Scientist: The target is an antibiotic biosynthesis monooxygenase from Bacillota.

Target sequence: MIVVAVKYMVNEGFRNEVLEMAKEAVSETRKEKGNIEYTVYPSLENEQEIFVFEVWESMEHLQAHIKSPHMVKFAEARKPFVVEGSYKLSLYKSEPMSL

Starting nanobody, numbered sequentially along the chain: DVQLVESGGGVVQPGGSLRLSCVASGYLSDFDSMGWYRQAPGKEREKVAHIYNGDLLNYADSAKGRFTISRDESKNTVYLQMNSLRPEDTAAYYCRAFRVEEKKIYWGQGTLVTVSS

Computed backbone of the complex, before any changes:
Amino acid sequence: MIVVAVKYMVNEGFRNEVLEMAKEAVSETRKEKGNIEYTVYPSLENEQEIFVFEVWESMEHLQAHIKSPHMVKFAEARKPFVVEGSYKLSLYKSEPMSL
Amino acid sequence: DVQLVESGGGVVQPGGSLRLSCVASGYLSDFDSMGWYRQAPGKEREKVAHIYNGDLLNYADSAKGRFTISRDESKNTVYLQMNSLRPEDTAAYYCRAFRVEEKKIYWGQGTLVTVSS
Repeated sequence: MIVVAVKYMVNEGFRNEVLEMAKEAVSETRKEKGNIEYTVYPSLENEQEIFVFEVWESMEHLQAHIKSPHMVKFAEARKPFVVEGSYKLSLYKSEPMSL
Repeated sequence: DVQLVESGGGVVQPGGSLRLSCVASGYLSDFDSMGWYRQAPGKEREKVAHIYNGDLLNYADSAKGRFTISRDESKNTVYLQMNSLRPEDTAAYYCRAFRVEEKKIYWGQGTLVTVSS
């Protein structure tokens, strides 16, 4: 499994607009083969910050997602609103565990 | 200065159609988003439809299936085609544009839409 953590900052006052813009991308992503989780969160402590938590069955599924029409379109649309240099991507090769 | 001028509002019966236009005093490609908001009497201004970079279209739930946003760069114009109009669509409709480089929102003066039975 691949765990993805994405964070980025949005220009002041525009976070809710970007969250609304993201809704279709979230819906379409959850229909993709190999998507286990895709959820967008506003940060409680930073009103400009968005966090995305993703889980994919494989790197191949994640790579297909990045090239998908809905993600390409969403990435282009949000780009002007994202604070330059704030986009952070973390990937983790993972296995499910239990306490 | 950026100016946005709306037109196409008017009085129409329920089930009717109107096409709103917003003409910009610059190139449409200079804006990172353009679209429409509305404000009914005694209510907050609400989003109706927006176009973002890459032609991402975003509609309010109340507009989906009835309204279509489009643009014509040759005329520096953004349109809102409104079909199957209902009395609850009665509002002032405002064009909105955003330019991220300036971090500035531009509003038009509004055009009135009245849907009366």

Colleague: All structures and binding outcomes here are predicted from models of the complex, not measured.

Scientist: What does Y52M, in the nanobody's CDR2, do?

Colleague: The modelled interaction gets much weaker. Y52 hydrogen-bonds to the target's E17 and lies against E17, M21, A77 and F81. Methionine has neither the ring nor the hydroxyl, and the mutant has no reliable predicted pose. The starting design remains the current lead.

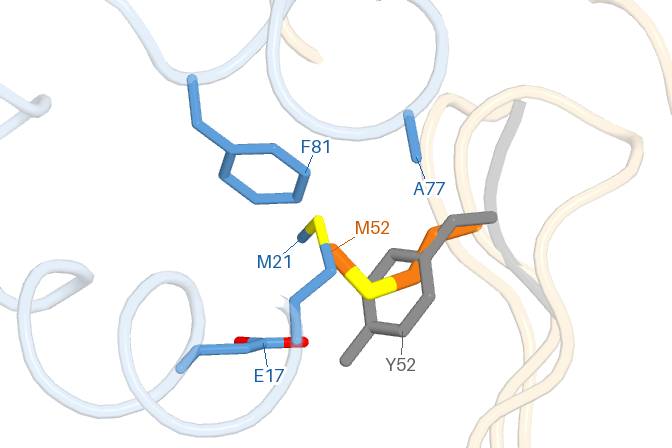
Y52M laid onto the earlier design's pose near E17, M21, A77 and F81, with the old side chain gray, the new one orange and target residues blue. The close-ups each come from a single predicted structure, whose polar contacts are dashed; the text goes by what most predictions agree on, which may be fewer bonds.

Scientist: And Y52L?

Colleague: It underperforms badly in silico, with no dependable binding arrangement. Leucine is hydrophobic, but it is shorter than tyrosine and cannot hydrogen-bond to the target's E17. A greasy side chain alone seems insufficient.

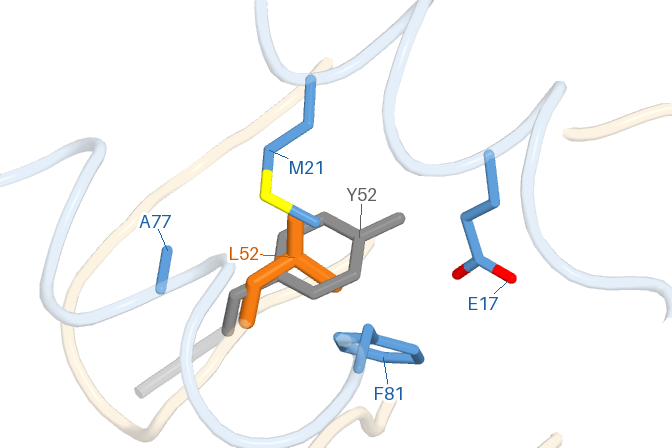
Y52L overlaid on the earlier pose, with target residues E17, M21, A77 and F81.

Scientist: How about a positive charge there, Y52R?

Colleague: The modelled interaction is far weaker, and the placement uncertain. Arginine could in principle pair with the target's E17, but a flexible, charged chain is probably a poor substitute for a ring beside its M21 and F81.

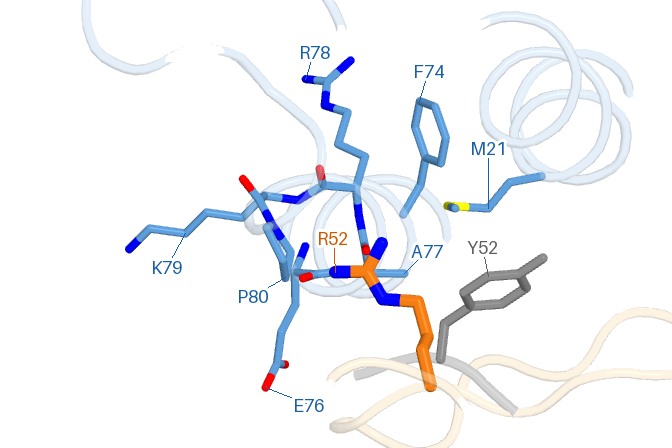
Y52R superimposed on the earlier pose, with target residues M21, F74 and E76 through P80.

Scientist: What happens with R96S in CDR3?

Colleague: It performs about the same in silico. R96 forms a salt bridge with the target's E17, while serine makes no lasting contact. The nanobody's framework residue K47 picks up a salt bridge to E17, which may compensate. The current lead keeps R96.

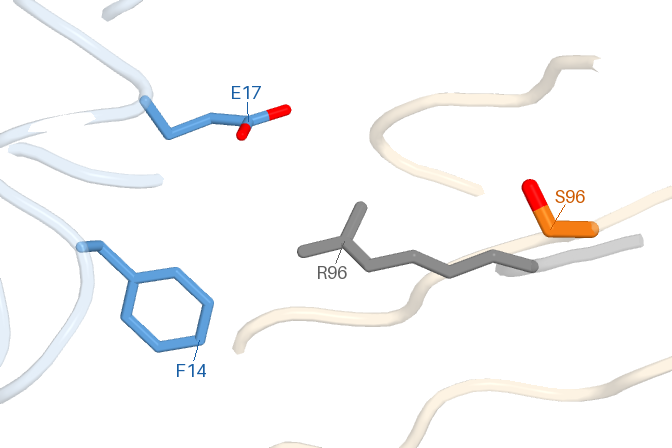
R96S with target residues F14 and E17.

Scientist: Back in CDR2, what about Y52W?

Colleague: The modelled interaction gets weaker, though by less than with the earlier swaps here, and the pose is unreliable. Tryptophan's aromatic surface may partly replace tyrosine's, but it is bulkier and its hydrogen-bond donor sits in a different place.

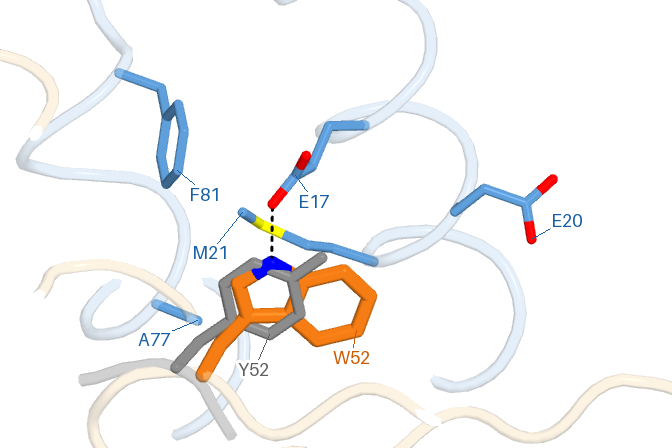
Y52W beside the target's E17, E20, M21, A77 and F81.

Scientist: How does S33E, in CDR1, fare?

Colleague: It underperforms by a wide margin in silico. S33 only grazes the target's E17 and F81, and the mutant finds no convincing pose. Glutamate would bring bulk and negative charge close to E17, so crowding or repulsion could be responsible.

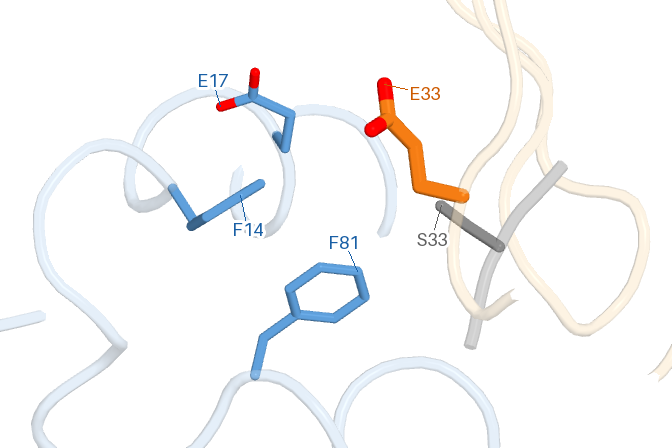
S33E with the target's F14, E17 and F81.

Scientist: And G54R in CDR2?

Colleague: The modelled interaction weakens, leaving the nanobody's placement in doubt. G54 sits at the fringe of the target's K73 and E76. Arginine might be repelled by K73, or the loop may need glycine's backbone freedom. The contacts don't settle it.

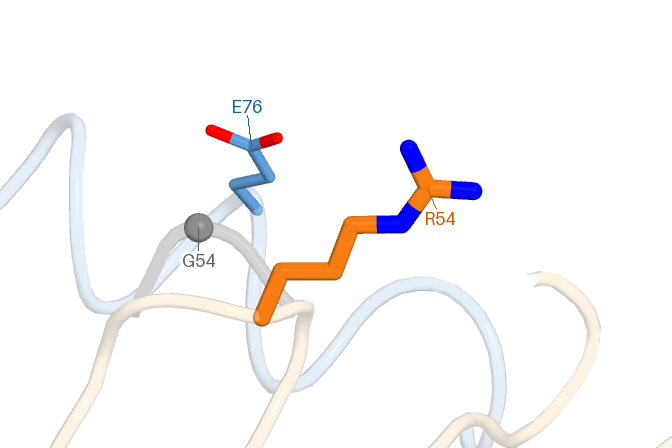
G54R laid onto the earlier pose near the target's E76.

Scientist: What comes of D32I in CDR1?

Colleague: It is roughly level with the current lead in silico. D32 rests against the target's P80, and isoleucine reaches F81 as well. The nanobody's N53 trades its packing against the target's E76 for a hydrogen bond to that residue's backbone, while its Y52 loses contact with A77 and F81. Gains and losses may cancel, and the swap is not kept.

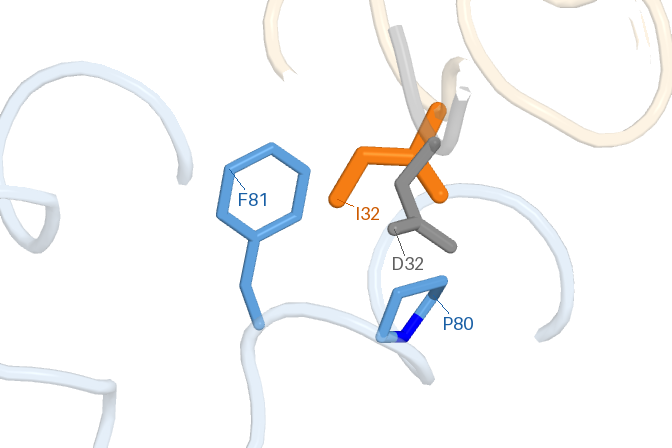
D32I next to target residues P80 and F81.

Scientist: What about L56T in CDR2?

Colleague: The modelled interaction becomes much weaker, with no trustworthy pose. L56 nestles among the target's M21, K73, F74 and A77, a largely nonpolar patch if you include lysine's carbon chain. Threonine is shorter, more polar and branched next to the backbone, so it probably covers that patch poorly.

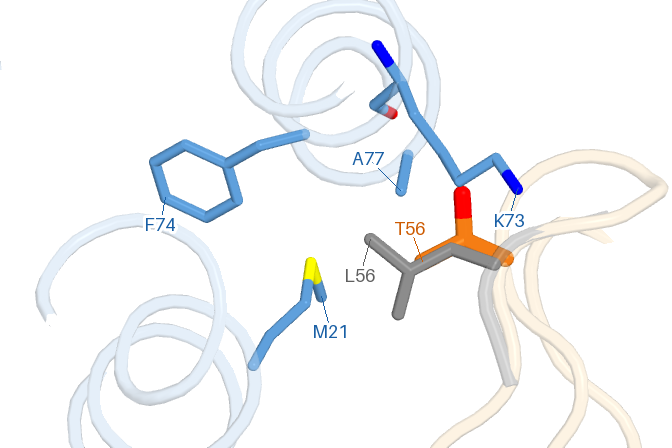
L56T overlaid on the earlier pose, with the target's M21, K73, F74 and A77.

Scientist: And N53G, in the same loop?

Colleague: The modelled interaction is essentially unchanged. N53 leans on the target's E76, whereas glycine only brushes K73, E76 and A77. The asparagine side chain apparently adds little overall. The starting design is still the current lead.

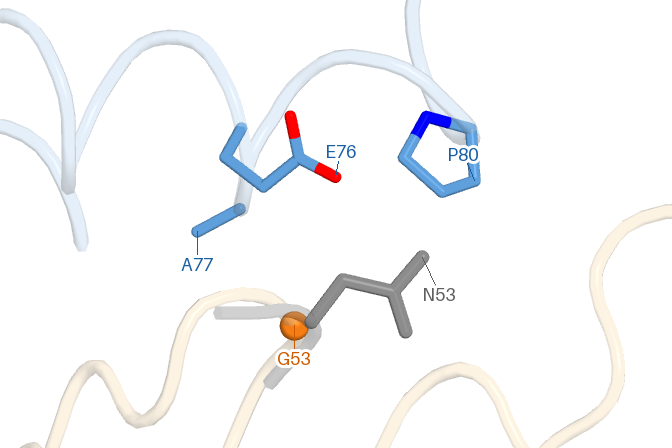
N53G with target residues E76, A77 and P80.

Scientist: What does L56F do?

Colleague: It outperforms the starting design in silico and becomes the current lead. Phenylalanine meets the same target residues as leucine, M21, K73, F74 and A77, although the nanobody's N53 loses its packing against E76. A broad, flat ring plausibly covers the patch more fully.

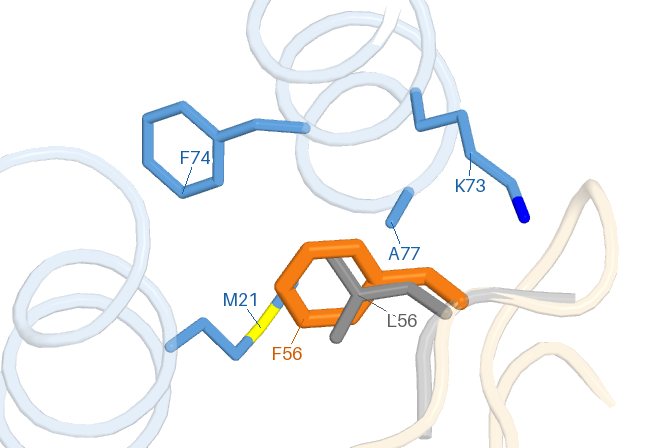
L56F among the target's M21, K73, F74 and A77.

Scientist: From there, how does F56I compare?

Colleague: It underperforms heavily in silico and yields no reliable pose. Isoleucine gives up the ring that lies against the target's M21 and F74. Since leucine is the same size and is tolerated, shape probably matters: isoleucine, like threonine, branches right next to the backbone.

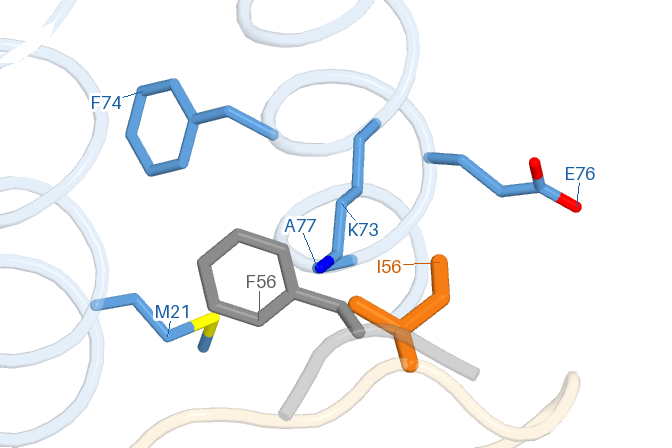
F56I with target residues M21, K73, F74, E76 and A77.

Scientist: What about F98H in CDR3?

Colleague: The modelled interaction holds about steady. Histidine keeps phenylalanine's contacts with the target's F14 and F81, which suggests a smaller, more polar ring can do the job. The current lead retains F98.

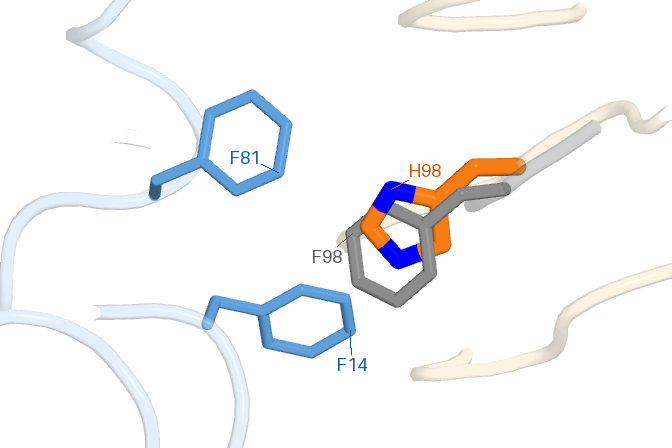
F98H beside the target's F14 and F81.

Scientist: And N58Y in CDR2?

Colleague: In silico it is on a par with the current lead. N58 skims the target's E20 and M21, and tyrosine skims only E20, so the ring seems to find little to grip. The nanobody's K47 gains a salt bridge to the target's E17 without evident net benefit. N58 stays.

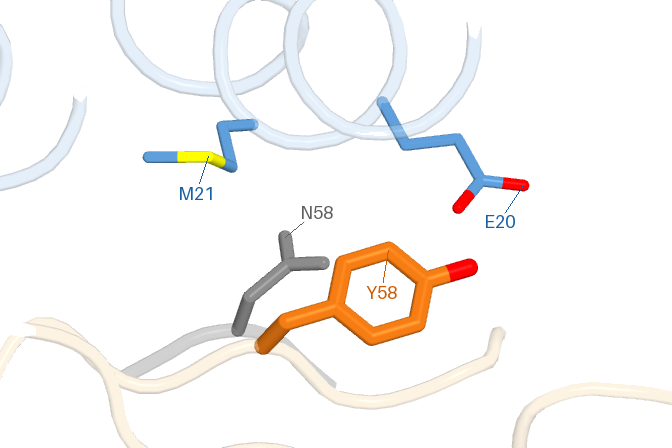
N58Y near target residues E20 and M21.

Scientist: What happens with Y52F?

Colleague: The modelled interaction gets far weaker, and no dependable pose emerges. Phenylalanine keeps the ring and removes only the hydroxyl. That points to the hydrogen bond with the target's E17 as a key part of what Y52 supplies.

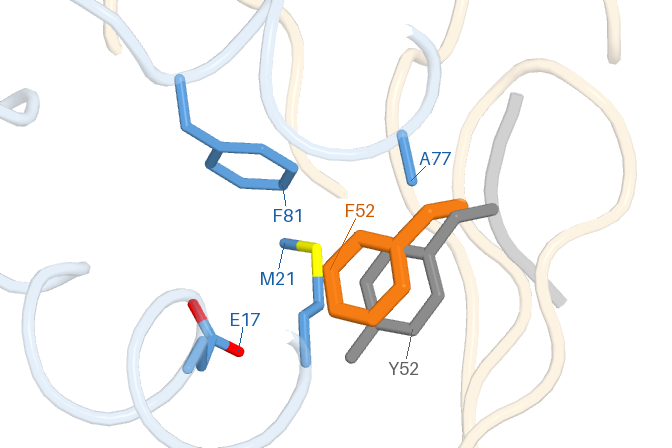
Y52F with the target's E17, M21, A77 and F81.

Scientist: How does N53S fare?

Colleague: The modelled interaction gets stronger, so the current lead now carries N53S/L56F. Both asparagine and serine make only glancing contact with the target's E76, A77 and P80, and the nanobody's Y52 loses its contact with A77. Those contacts don't explain the gain.

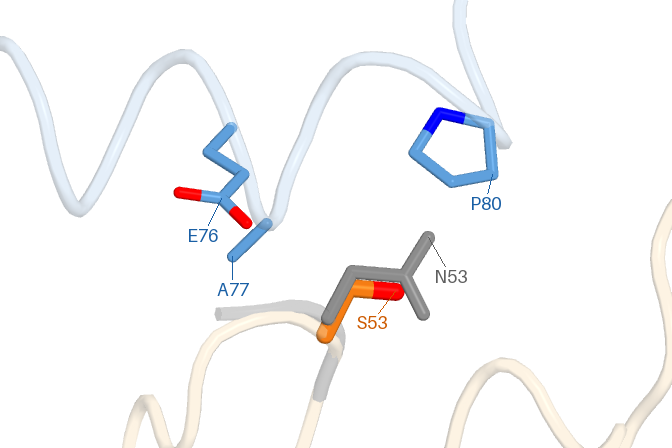
N53S near the target's E76, A77 and P80.

Scientist: What does Y52M do on this background?

Colleague: It underperforms sharply in silico, again without a credible pose. In the current lead, Y52 still hydrogen-bonds to the target's E17 and presses against E17, M21 and F81. The swaps elsewhere in the loop apparently don't make it dispensable.

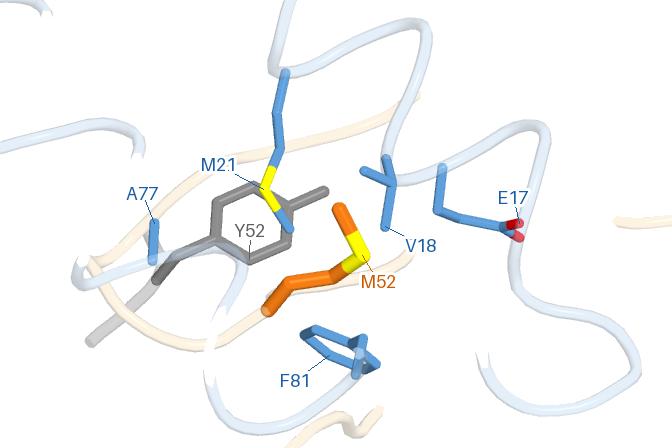
Y52M with target residues E17, V18, M21, A77 and F81.

Scientist: And F56Y?

Colleague: The modelled interaction stays much the same. Tyrosine keeps the contacts with the target's M21, K73, F74 and A77 and adds a hydrogen bond to M21's backbone. In the nanobody's CDR3, however, V100 loses the target's P80 and I105 loses F14, perhaps offsetting that bond. F56 stays.

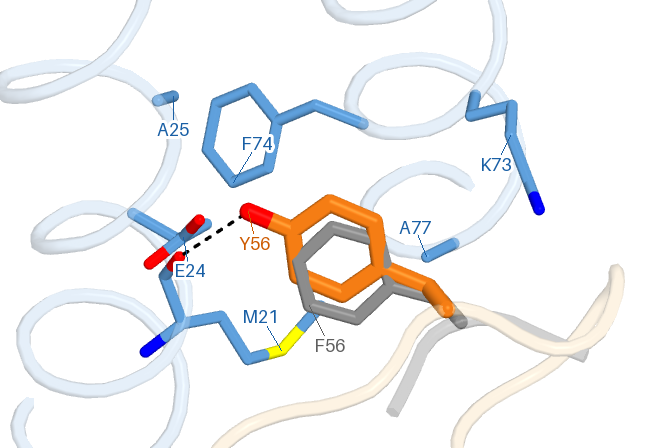
F56Y with the target's M21, E24, A25, K73, F74 and A77.

Scientist: What about S33A in CDR1?

Colleague: It outperforms the current lead in silico and is kept. Serine only grazes the target's E17, alanine makes no persistent contact, and the nanobody's I105 loses its contact with the target's F14. The contacts offer no clear explanation. Given the result with glutamate, a small nonpolar residue may simply fit best beside the interface.

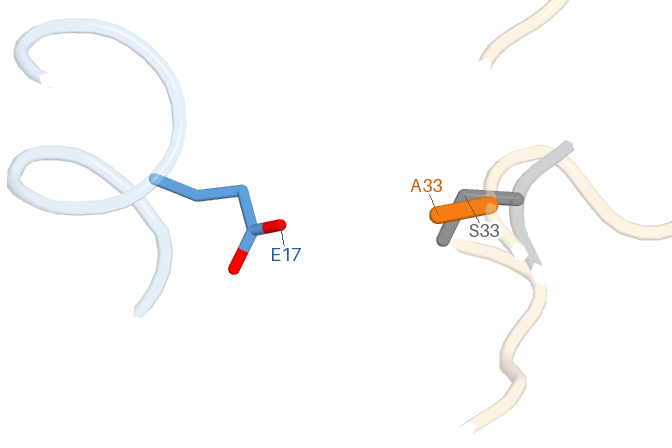
S33A near the target's E17.

Scientist: Which design comes out best overall?

Colleague: The one carrying S33A/N53S/L56F. It far outperforms the starting design in silico, although confidence in its predicted interface is only moderate.

Its sequence is: DVQLVESGGGVVQPGGSLRLSCVASGYLSDFDAMGWYRQAPGKEREKVAHIYSGDFLNYADSAKGRFTISRDESKNTVYLQMNSLRPEDTAAYYCRAFRVEEKKIYWGQGTLVTVSS

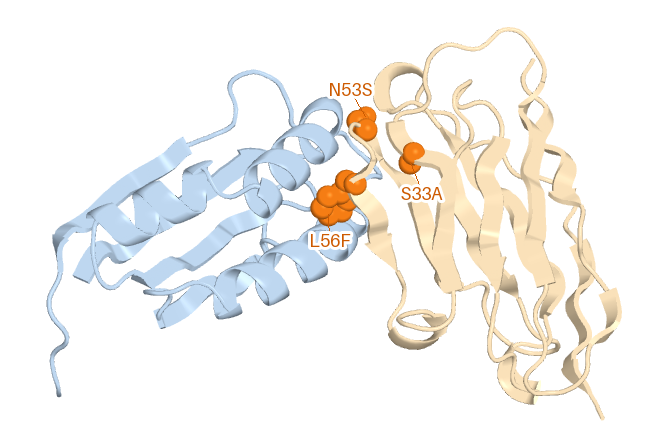
The whole final complex, with the target pale blue, the nanobody pale orange and the side chains that differ from the start as orange spheres.

Scientist: So what does this target want from a binder?

Colleague: The predictions favor two CDR2 rings against the target's helices. Nanobody position 52 calls for tyrosine, which hydrogen-bonds to the target's E17 while covering M21 and F81. Position 56 does best with phenylalanine or tyrosine against the target's M21, K73, F74 and A77.

Around that core, the final model has the nanobody's F98 and V100 covering the target's F14 and F81, and its D32 and V100 meeting P80. Histidine also serves at 98, and isoleucine at 32. The nanobody's R96 and K47 form salt bridges with the target's E17 and E20 respectively, and its N58 hydrogen-bonds to E20's backbone, though R96 and N58 each look replaceable.

At the edges of the nanobody's interface, the predictions favor small residues: alanine at 33, serine at 53 and glycine at 54. They argue against replacing Y52, against threonine or isoleucine at 56, and against glutamate at 33 or arginine at 54.